The target is a DUF1876 domain-containing protein from Catellatospora.

Target sequence: MANRTRWIIELDIEEDSEERSTYAVARLRRDGAVLEATGTAHRHPRDLDLARVGDDLAAARALVELASALQTDAGQVLEKFGANPPPQP

Starting minibinder sequence: SKELSDEEFEKLIDEFAEIIEENLNKVLKLKKEGKIKSKEDAKNAYNNFFLAALRLANKFAEKVDGWLGSIRLLKIVKSAAEELKKKLEQ

Co-folded model of the target and the binder:
């Protein structure tokens, strides 16, 4: 029997042209809670003003941080079971 | 909003590349010592290296600033990851 778990990650991207900055927030909803991570990208004045580049960089950075948070959580869960195995009747 | 001289920029890029090379060599040492044995062990070592390298690139991007600086850092990560993958498959 195959079990399936489905998660949805939402990315919200905000561009601030006056500060030449793009901000991304990645949110993963699971088990009634939200795991959240952020990323930013700043354009140098000499860079071509292509909004897609900032969007991609900020979003990618948020996703990298979210992936790291999931790895940390997995390690913490394993450590808890290793130190205190669950007693199942 | 701060500007780096060309010399300061290249010094940061070189510093980043040196750290990435050190981390790459740490993984390769584990393989040489026989601590990365299975294909699954190799896959895990690769993925952990890549994620850690990407996080470091994000931190350095705060210092080098701009699109071109960010892309320079990411190219170093991609090159190191490709080298690690090749050597783990040997």
């Amino acid at each position: 029997m195959a079990n399936r778990t489905r998660w949805i990650i939402e990315l919200d991207i905000e561009e601030d042209s006056e500060e030449r900055s793009t901000y991304a927030v990645a949110r993963l909803r699971r088990d009634g809670a939200v795991l959240e991570a952020t990323g930013t990208a700043h354009r140098h004045p000499r860079d071509l003003d292509l909004a897609r580049v900032g969007d991609d960089l900020a979003a990618a950075r948020a996703l990298v941080e979210l992936a790291s948070a999931l790895q940390t959580d997995a390690g913490q869960v394993l450590e808890k079971f290793g130190a205190n195995p669950p007693p199942q009747p | 909003s701060k500007e780096l001289s060309d010399e300061e920029f290249e010094k940061l890029i070189d510093e980043f590349a040196e750290i990435i090379e050190e981390n790459l060599n740490k993984v390769l040492k584990l393989k040489k010592e026989g601590k990365i044995k299975s294909k699954e062990d190799a896959k895990n070592a690769y993925n952990n290296f890549f994620l850690a390298a990407l996080r470091l690139a994000n931190k350095f991007a705060e210092k080098v600033d701009g699109w071109l600086g960010s892309i320079r850092l990411l190219k170093i990560v991609k090159s190191a990851a490709e080298e690690l993958k090749k050597k783990l498959e040997q």

All structures and mutation effects here are computed predictions, not measurements.

## Candidate 1

Combining p.Ser1Val, p.Leu51Phe, p.Arg55Tyr and p.Asp65Leu is predicted to be harmful, so the starting design remains the template. In the binder's second helix, Phe51 keeps only target Ala67 of leucine's partners, and Tyr55 gives up arginine's salt bridge to target Glu65. Loop residue Leu65 loses the hydrogen bond to target His42. New contacts, including Val1 against that histidine, apparently do not compensate.

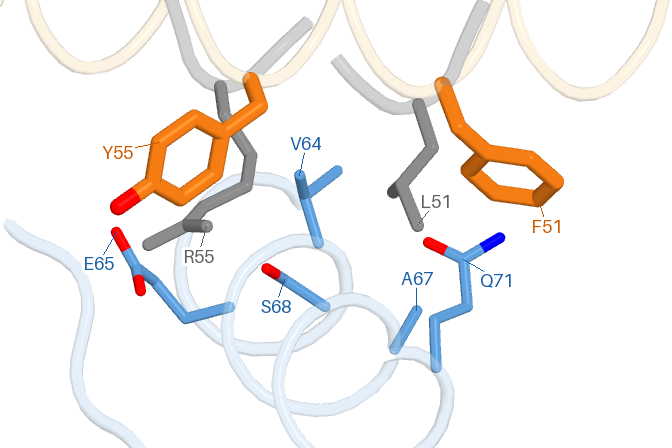
Mutations p.Leu51Phe and p.Arg55Tyr near target Val64, Glu65, Ala67 and Ser68, with old side chains gray, new ones orange and target residues blue. Here and below, any dashes link polar atoms that lie close in one sampled model; the text follows the consensus of the predictions, so the two can differ.

## Candidate 2

With p.Trp67Tyr, the design is predicted to bind better and becomes the template. In the binder's third helix, tyrosine keeps tryptophan's contacts with target Arg43, Asp47, Val53, Gly54 and Leu57, and adds packing against His42 and a hydrogen bond to the Gly54 backbone. Binder Leu68 also gains a backbone hydrogen bond with target Asp47. The smaller ring may fit this site more comfortably.

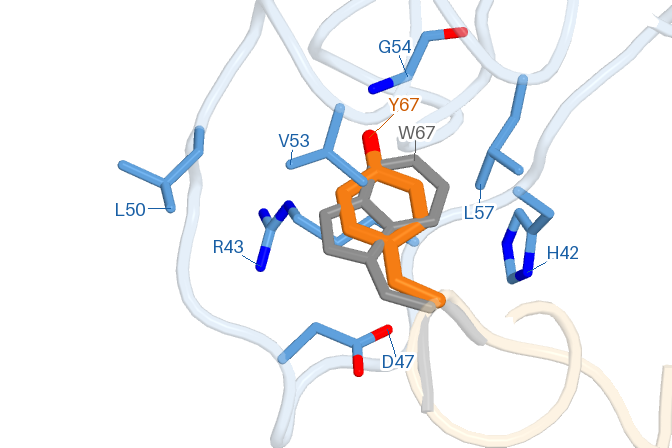
Mutation p.Trp67Tyr among target His42, Arg43, Asp47, Val53, Gly54 and Leu57.

## Candidate 3

The set p.Glu3Asp, p.Arg55Gly, p.Tyr67Phe and p.Leu74Tyr ranks far worse and is dropped. Binder Gly55 gives up arginine's packing and polar bonds along the target helix, and glycine may also destabilize its own helix. Phe67 loses the hydrogen bond to target Gly54. Tyr74, in the third helix, gains contacts with target Leu57 and Arg61, but the individual effects cannot be separated.

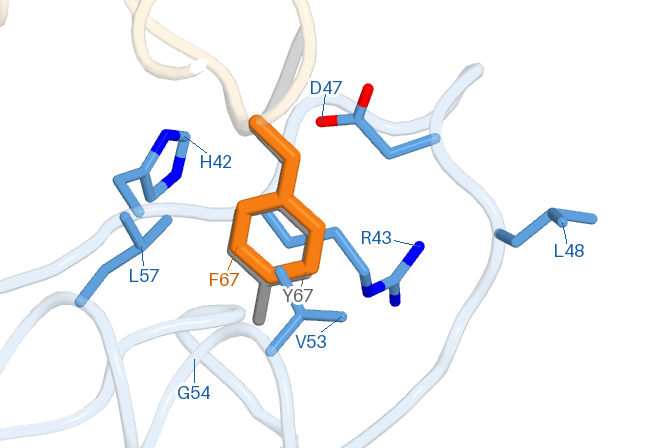
Mutation p.Tyr67Phe beside target His42, Asp47, Gly54 and Leu57.

## Candidate 4

Alone, p.Arg55Lys is predicted to be harmless, and the template stays. Lysine preserves the salt bridge to target Glu65 and the hydrogen bond to Ser68, though it no longer packs against Val64. Binder Asn58 gains a hydrogen bond to target Glu65, which may offset that loss.

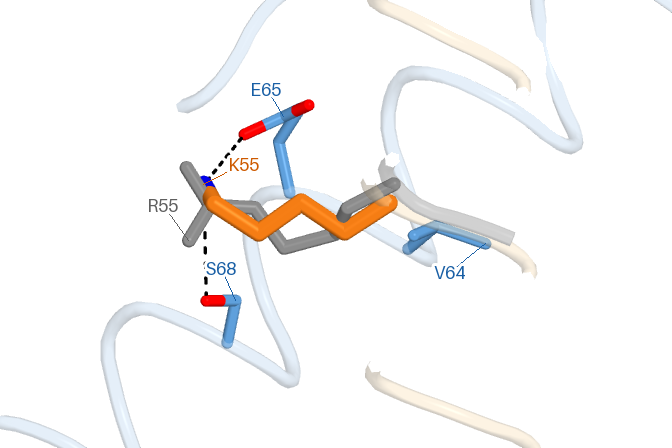
Mutation p.Arg55Lys near target Val64, Glu65 and Ser68.

## Candidate 5

Together, p.Glu3Phe, p.Asn48Asp, p.Ala61Tyr and p.Asp65Glu rank about level with the template and are not kept. Phe3, in the binder's opening loop, meets target His44 and Pro45. In the second helix, Asp48 retains the hydrogen bond to target Gln71, while Tyr61 reaches target Ala41, His42 and Arg61. Binder Glu65, however, loses aspartate's hydrogen bond to His42. Gains and losses may cancel.

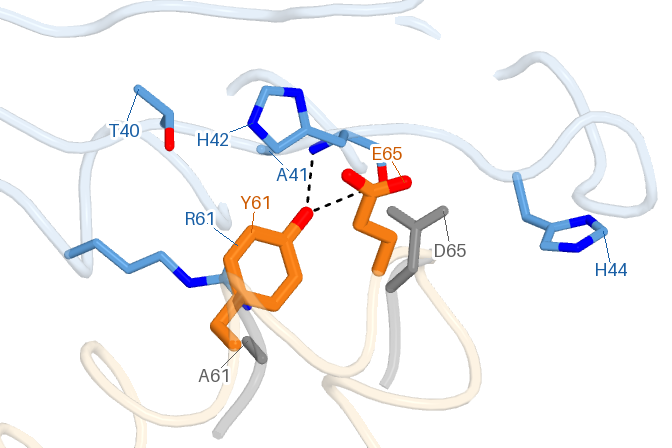
Mutations p.Ala61Tyr and p.Asp65Glu near target Ala41, His42 and Arg61.

## Candidate 6

The predicted effect of p.Glu3Gln with p.Leu51Phe is negative, leaving the template in place. Position 3 had only a glancing contact to lose. Phe51 covers leucine's partners, target Val64, Ala67 and Gln71, plus Ser68, but binder Asn48 loses its hydrogen bond to Gln71. That bond also disappears in candidate 1, suggesting that the bulky ring disturbs this end of the interface.

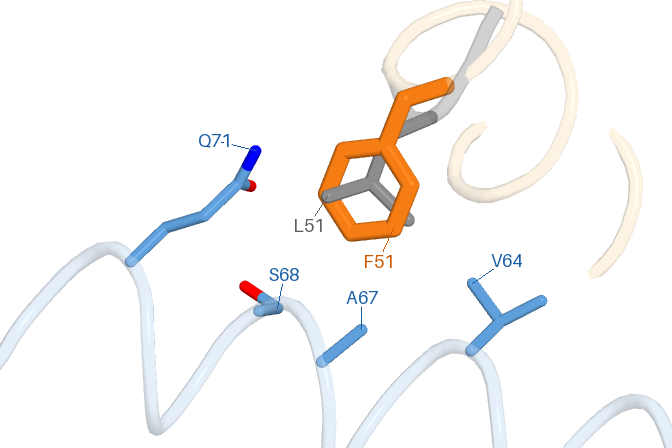
Mutation p.Leu51Phe beside target Val64, Ala67, Ser68 and Gln71.

## Candidate 7

A design with p.Glu3Lys, p.Asn58Pro, p.Glu62Asp and p.Tyr67Ser is expected to be a much weaker binder and is discarded. No reliable placement on the target emerges. Serine cannot fill the space of binder Tyr67, and proline may distort the second helix where Asn58 lay against target Arg61. Either could explain the result.

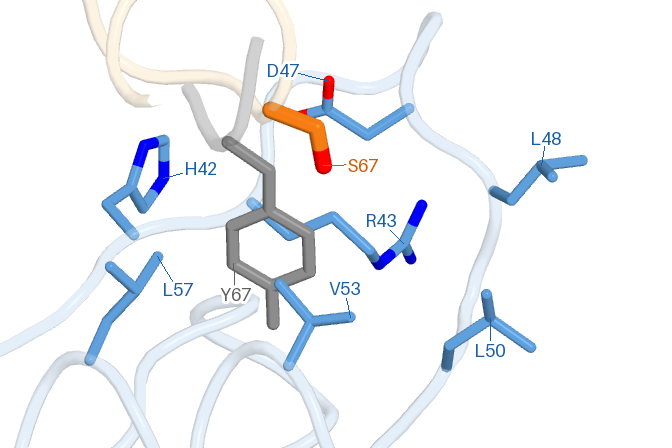
Mutation p.Tyr67Ser, laid onto the template's pose, near target His42, Asp47, Val53 and Leu57.

## Candidate 8

Introducing p.Asn48Glu, p.Leu54Phe, p.Ala61Leu and p.Asp65Asn gives a far worse ranking, so the template stands. The bound arrangement is too uncertain to interpret. In the template, these binder positions meet target Gln71, Val64, Arg61 and His42, respectively. Larger side chains at 54 and 61 might crowd the target helix, but no mutation is isolated.

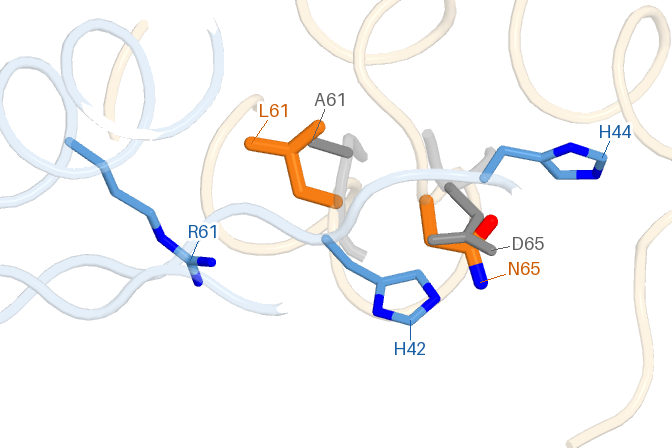
Mutations p.Asp65Asn and p.Ala61Leu near target His42, His44 and Arg61.

## Candidate 9

Mutation p.Ile71Met has an essentially neutral predicted effect and is not adopted. In the binder's third helix, isoleucine makes no consistent target contact, whereas the longer methionine reaches target Leu57. Binder Tyr67 and Ser70 already cover that leucine, so further packing may add little.

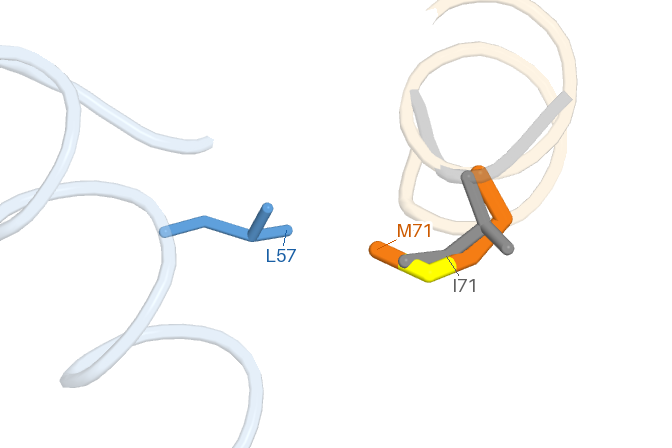
Mutation p.Ile71Met beside target Leu57.

## Candidate 10

The pair p.Glu3Lys and p.Tyr67Phe is predicted to bind worse and is set aside. Phenylalanine keeps the ring packing but lacks the hydroxyl to bond with target Gly54, and binder Leu68 loses its backbone bond to target Asp47. These losses may matter, although Lys3 also reverses a charge and drops a faint contact with target His44.

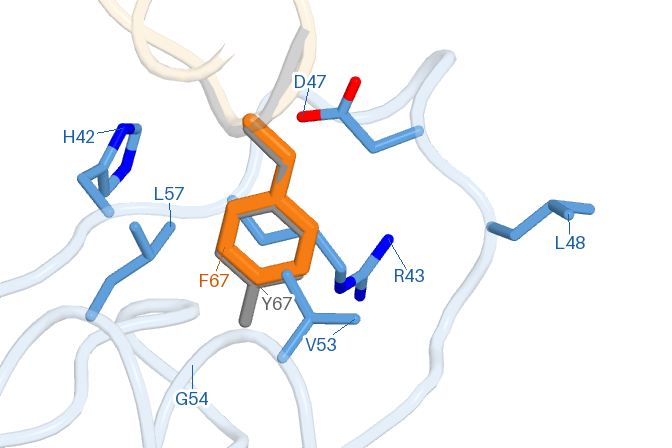
Mutation p.Tyr67Phe among target His42, Arg43, Asp47, Gly54 and Leu57.

## Candidate 11

On its own, p.Tyr67Arg is predicted to be very harmful, and the template keeps tyrosine. The binder no longer adopts a dependable position. A flexible, charged side chain probably cannot replace a ring against nonpolar target Val53 and Leu57, even with acidic Asp47 nearby.

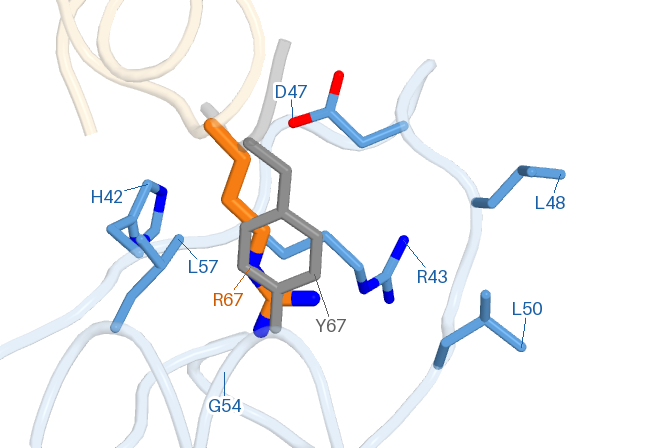
Mutation p.Tyr67Arg near target Arg43, Asp47, Gly54 and Leu57.

## Candidate 12

With p.Leu54Ala and p.Asn58Leu, the design ranks far worse and is not pursued. The complex is too uncertain to assign contacts. Alanine probably shortens the binder's reach toward target Val64, while leucine puts a nonpolar group beside charged target Arg61 and Glu65. Either change in the second helix could be responsible.

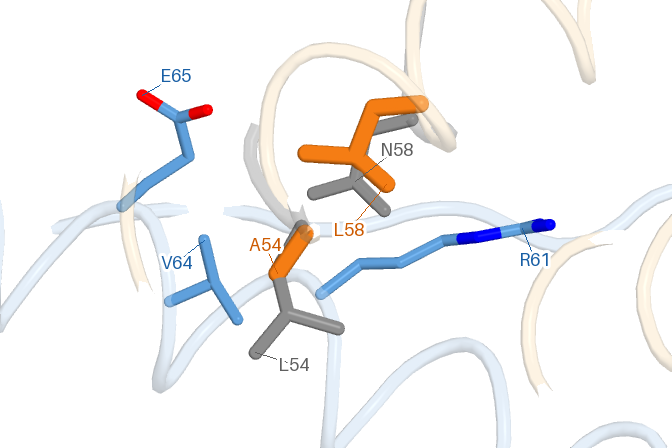
Mutations p.Asn58Leu and p.Leu54Ala near target Arg61, Val64 and Glu65.

## Candidate 13

Predicted binding is about the same after p.Leu54Met, so the template is unchanged. Methionine packs against target Val64 just as leucine does, suggesting that a medium-sized hydrophobic side chain is enough here.

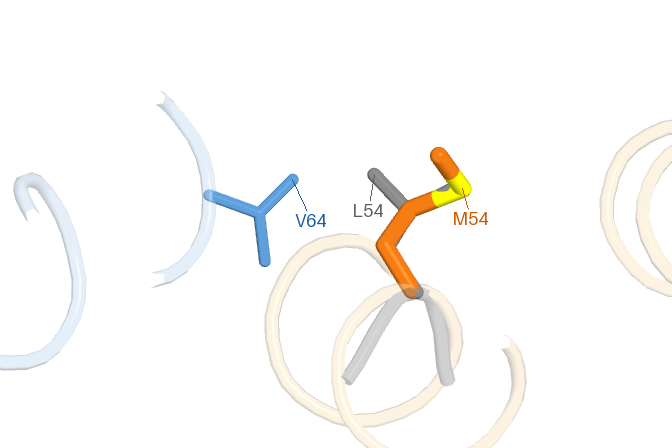
Mutation p.Leu54Met beside target Val64.

## Candidate 14

Pairing p.Phe9Arg with p.Arg55Leu is predicted to be helpful, and both enter the template. Leu55 packs against target Val64, Glu65 and Ser68 without arginine's polar bonds, while binder Asn58 gains a hydrogen bond to Glu65. Arg9, in the first helix, replaces a noncontacting residue and approaches the like-charged target Arg46. Binder Leu51 leaves target Val64, and binder Tyr67 loses its hydrogen bond to target Gly54. Leucine may suit this helical surface, but the contacts do not clearly explain the gain.

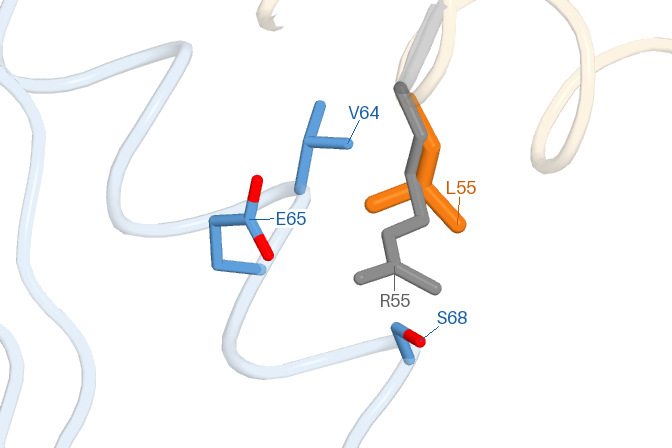
Mutation p.Arg55Leu against target Val64, Glu65 and Ser68.

## Candidate 15

Mutations p.Leu30Ala and p.Leu74Asn leave the ranking about where it was, and the template stays. Position 30, in the binder's first helix, has no regular target contact, and position 74 only grazes target Leu57 with either side chain. Neither leucine seems important to the interface.

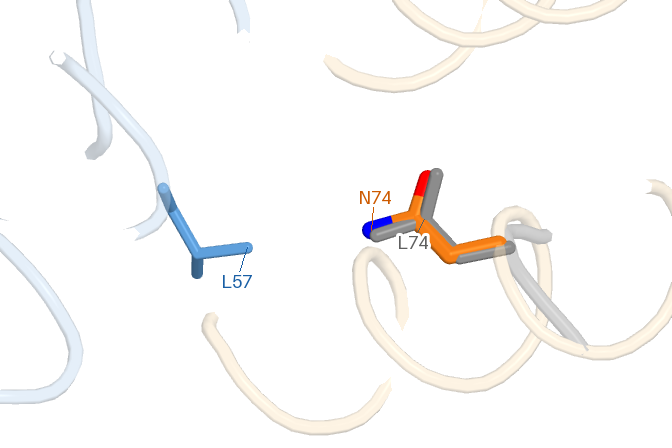
Mutation p.Leu74Asn near target Leu57.

## Candidate 16

The combination p.Leu30Ala, p.Gly69Thr, p.Leu73Met and p.Leu74Asn is expected to be a stronger binder and becomes the template. Comparison with candidate 15 points to Thr69, Met73 or both, possibly in concert with the other mutations. Neither third-helix residue steadily contacts the target, and binder Asp65 loses its hydrogen bond to target His42. The contacts offer no explanation, though the helix carrying Tyr67 may be better supported.

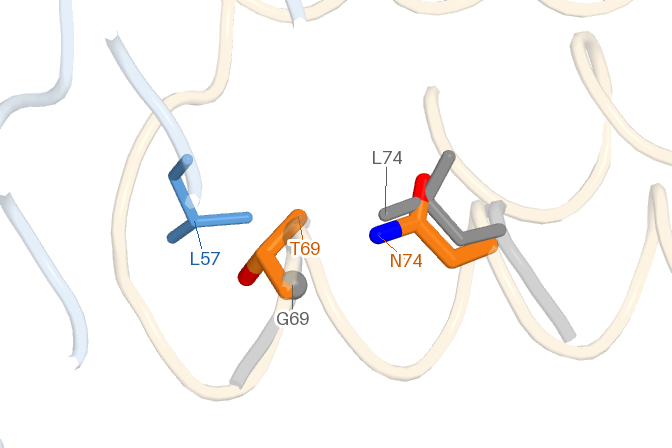
Mutations p.Leu74Asn and p.Gly69Thr, shown with target Leu57.

## Overall result

Candidate 16 is the best design, with a confidently modelled interface and a far better ranking than the start. It carries p.Phe9Arg, p.Leu30Ala, p.Arg55Leu, p.Trp67Tyr, p.Gly69Thr, p.Leu73Met and p.Leu74Asn.

Final sequence: SKELSDEEREKLIDEFAEIIEENLNKVLKAKKEGKIKSKEDAKNAYNNFFLAALLLANKFAEKVDGYLTSIRMNKIVKSAAEELKKKLEQ

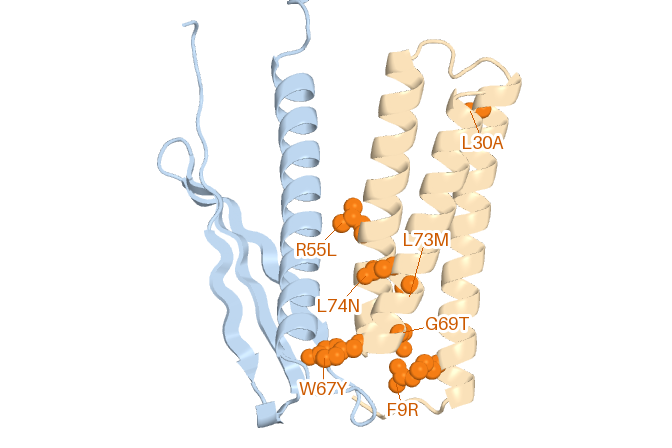
The whole final complex, with the target pale blue, the binder pale orange and side chains that differ from the start as orange spheres.

## What the target wants

The predictions favor an aromatic ring at binder position 67, against target His42, Arg43, Asp47, Val53, Gly54 and Leu57. Tyrosine does best, although its hydrogen bond to Gly54 does not persist. Around it, the binder's Gly66 and Leu68 backbones bond to target His42 and Asp47, and binder Ser70 bonds to target Arg61.

Along the target helix, the predictions favor medium-sized hydrophobic residues: leucine at binder position 51 against Gln71, leucine or methionine at 54 against Val64, and leucine at 55 against Val64, Glu65 and Ser68. Position 55 need not form a salt bridge. Polar Asn58 in the binder suits target Arg61 and Glu65.

The clearest choice to avoid is arginine at binder position 67. Serine or phenylalanine there, phenylalanine at 51 or 54, alanine at 54, glycine or tyrosine at 55, and proline or leucine at 58 also appear in designs predicted to bind worse, though always alongside other mutations.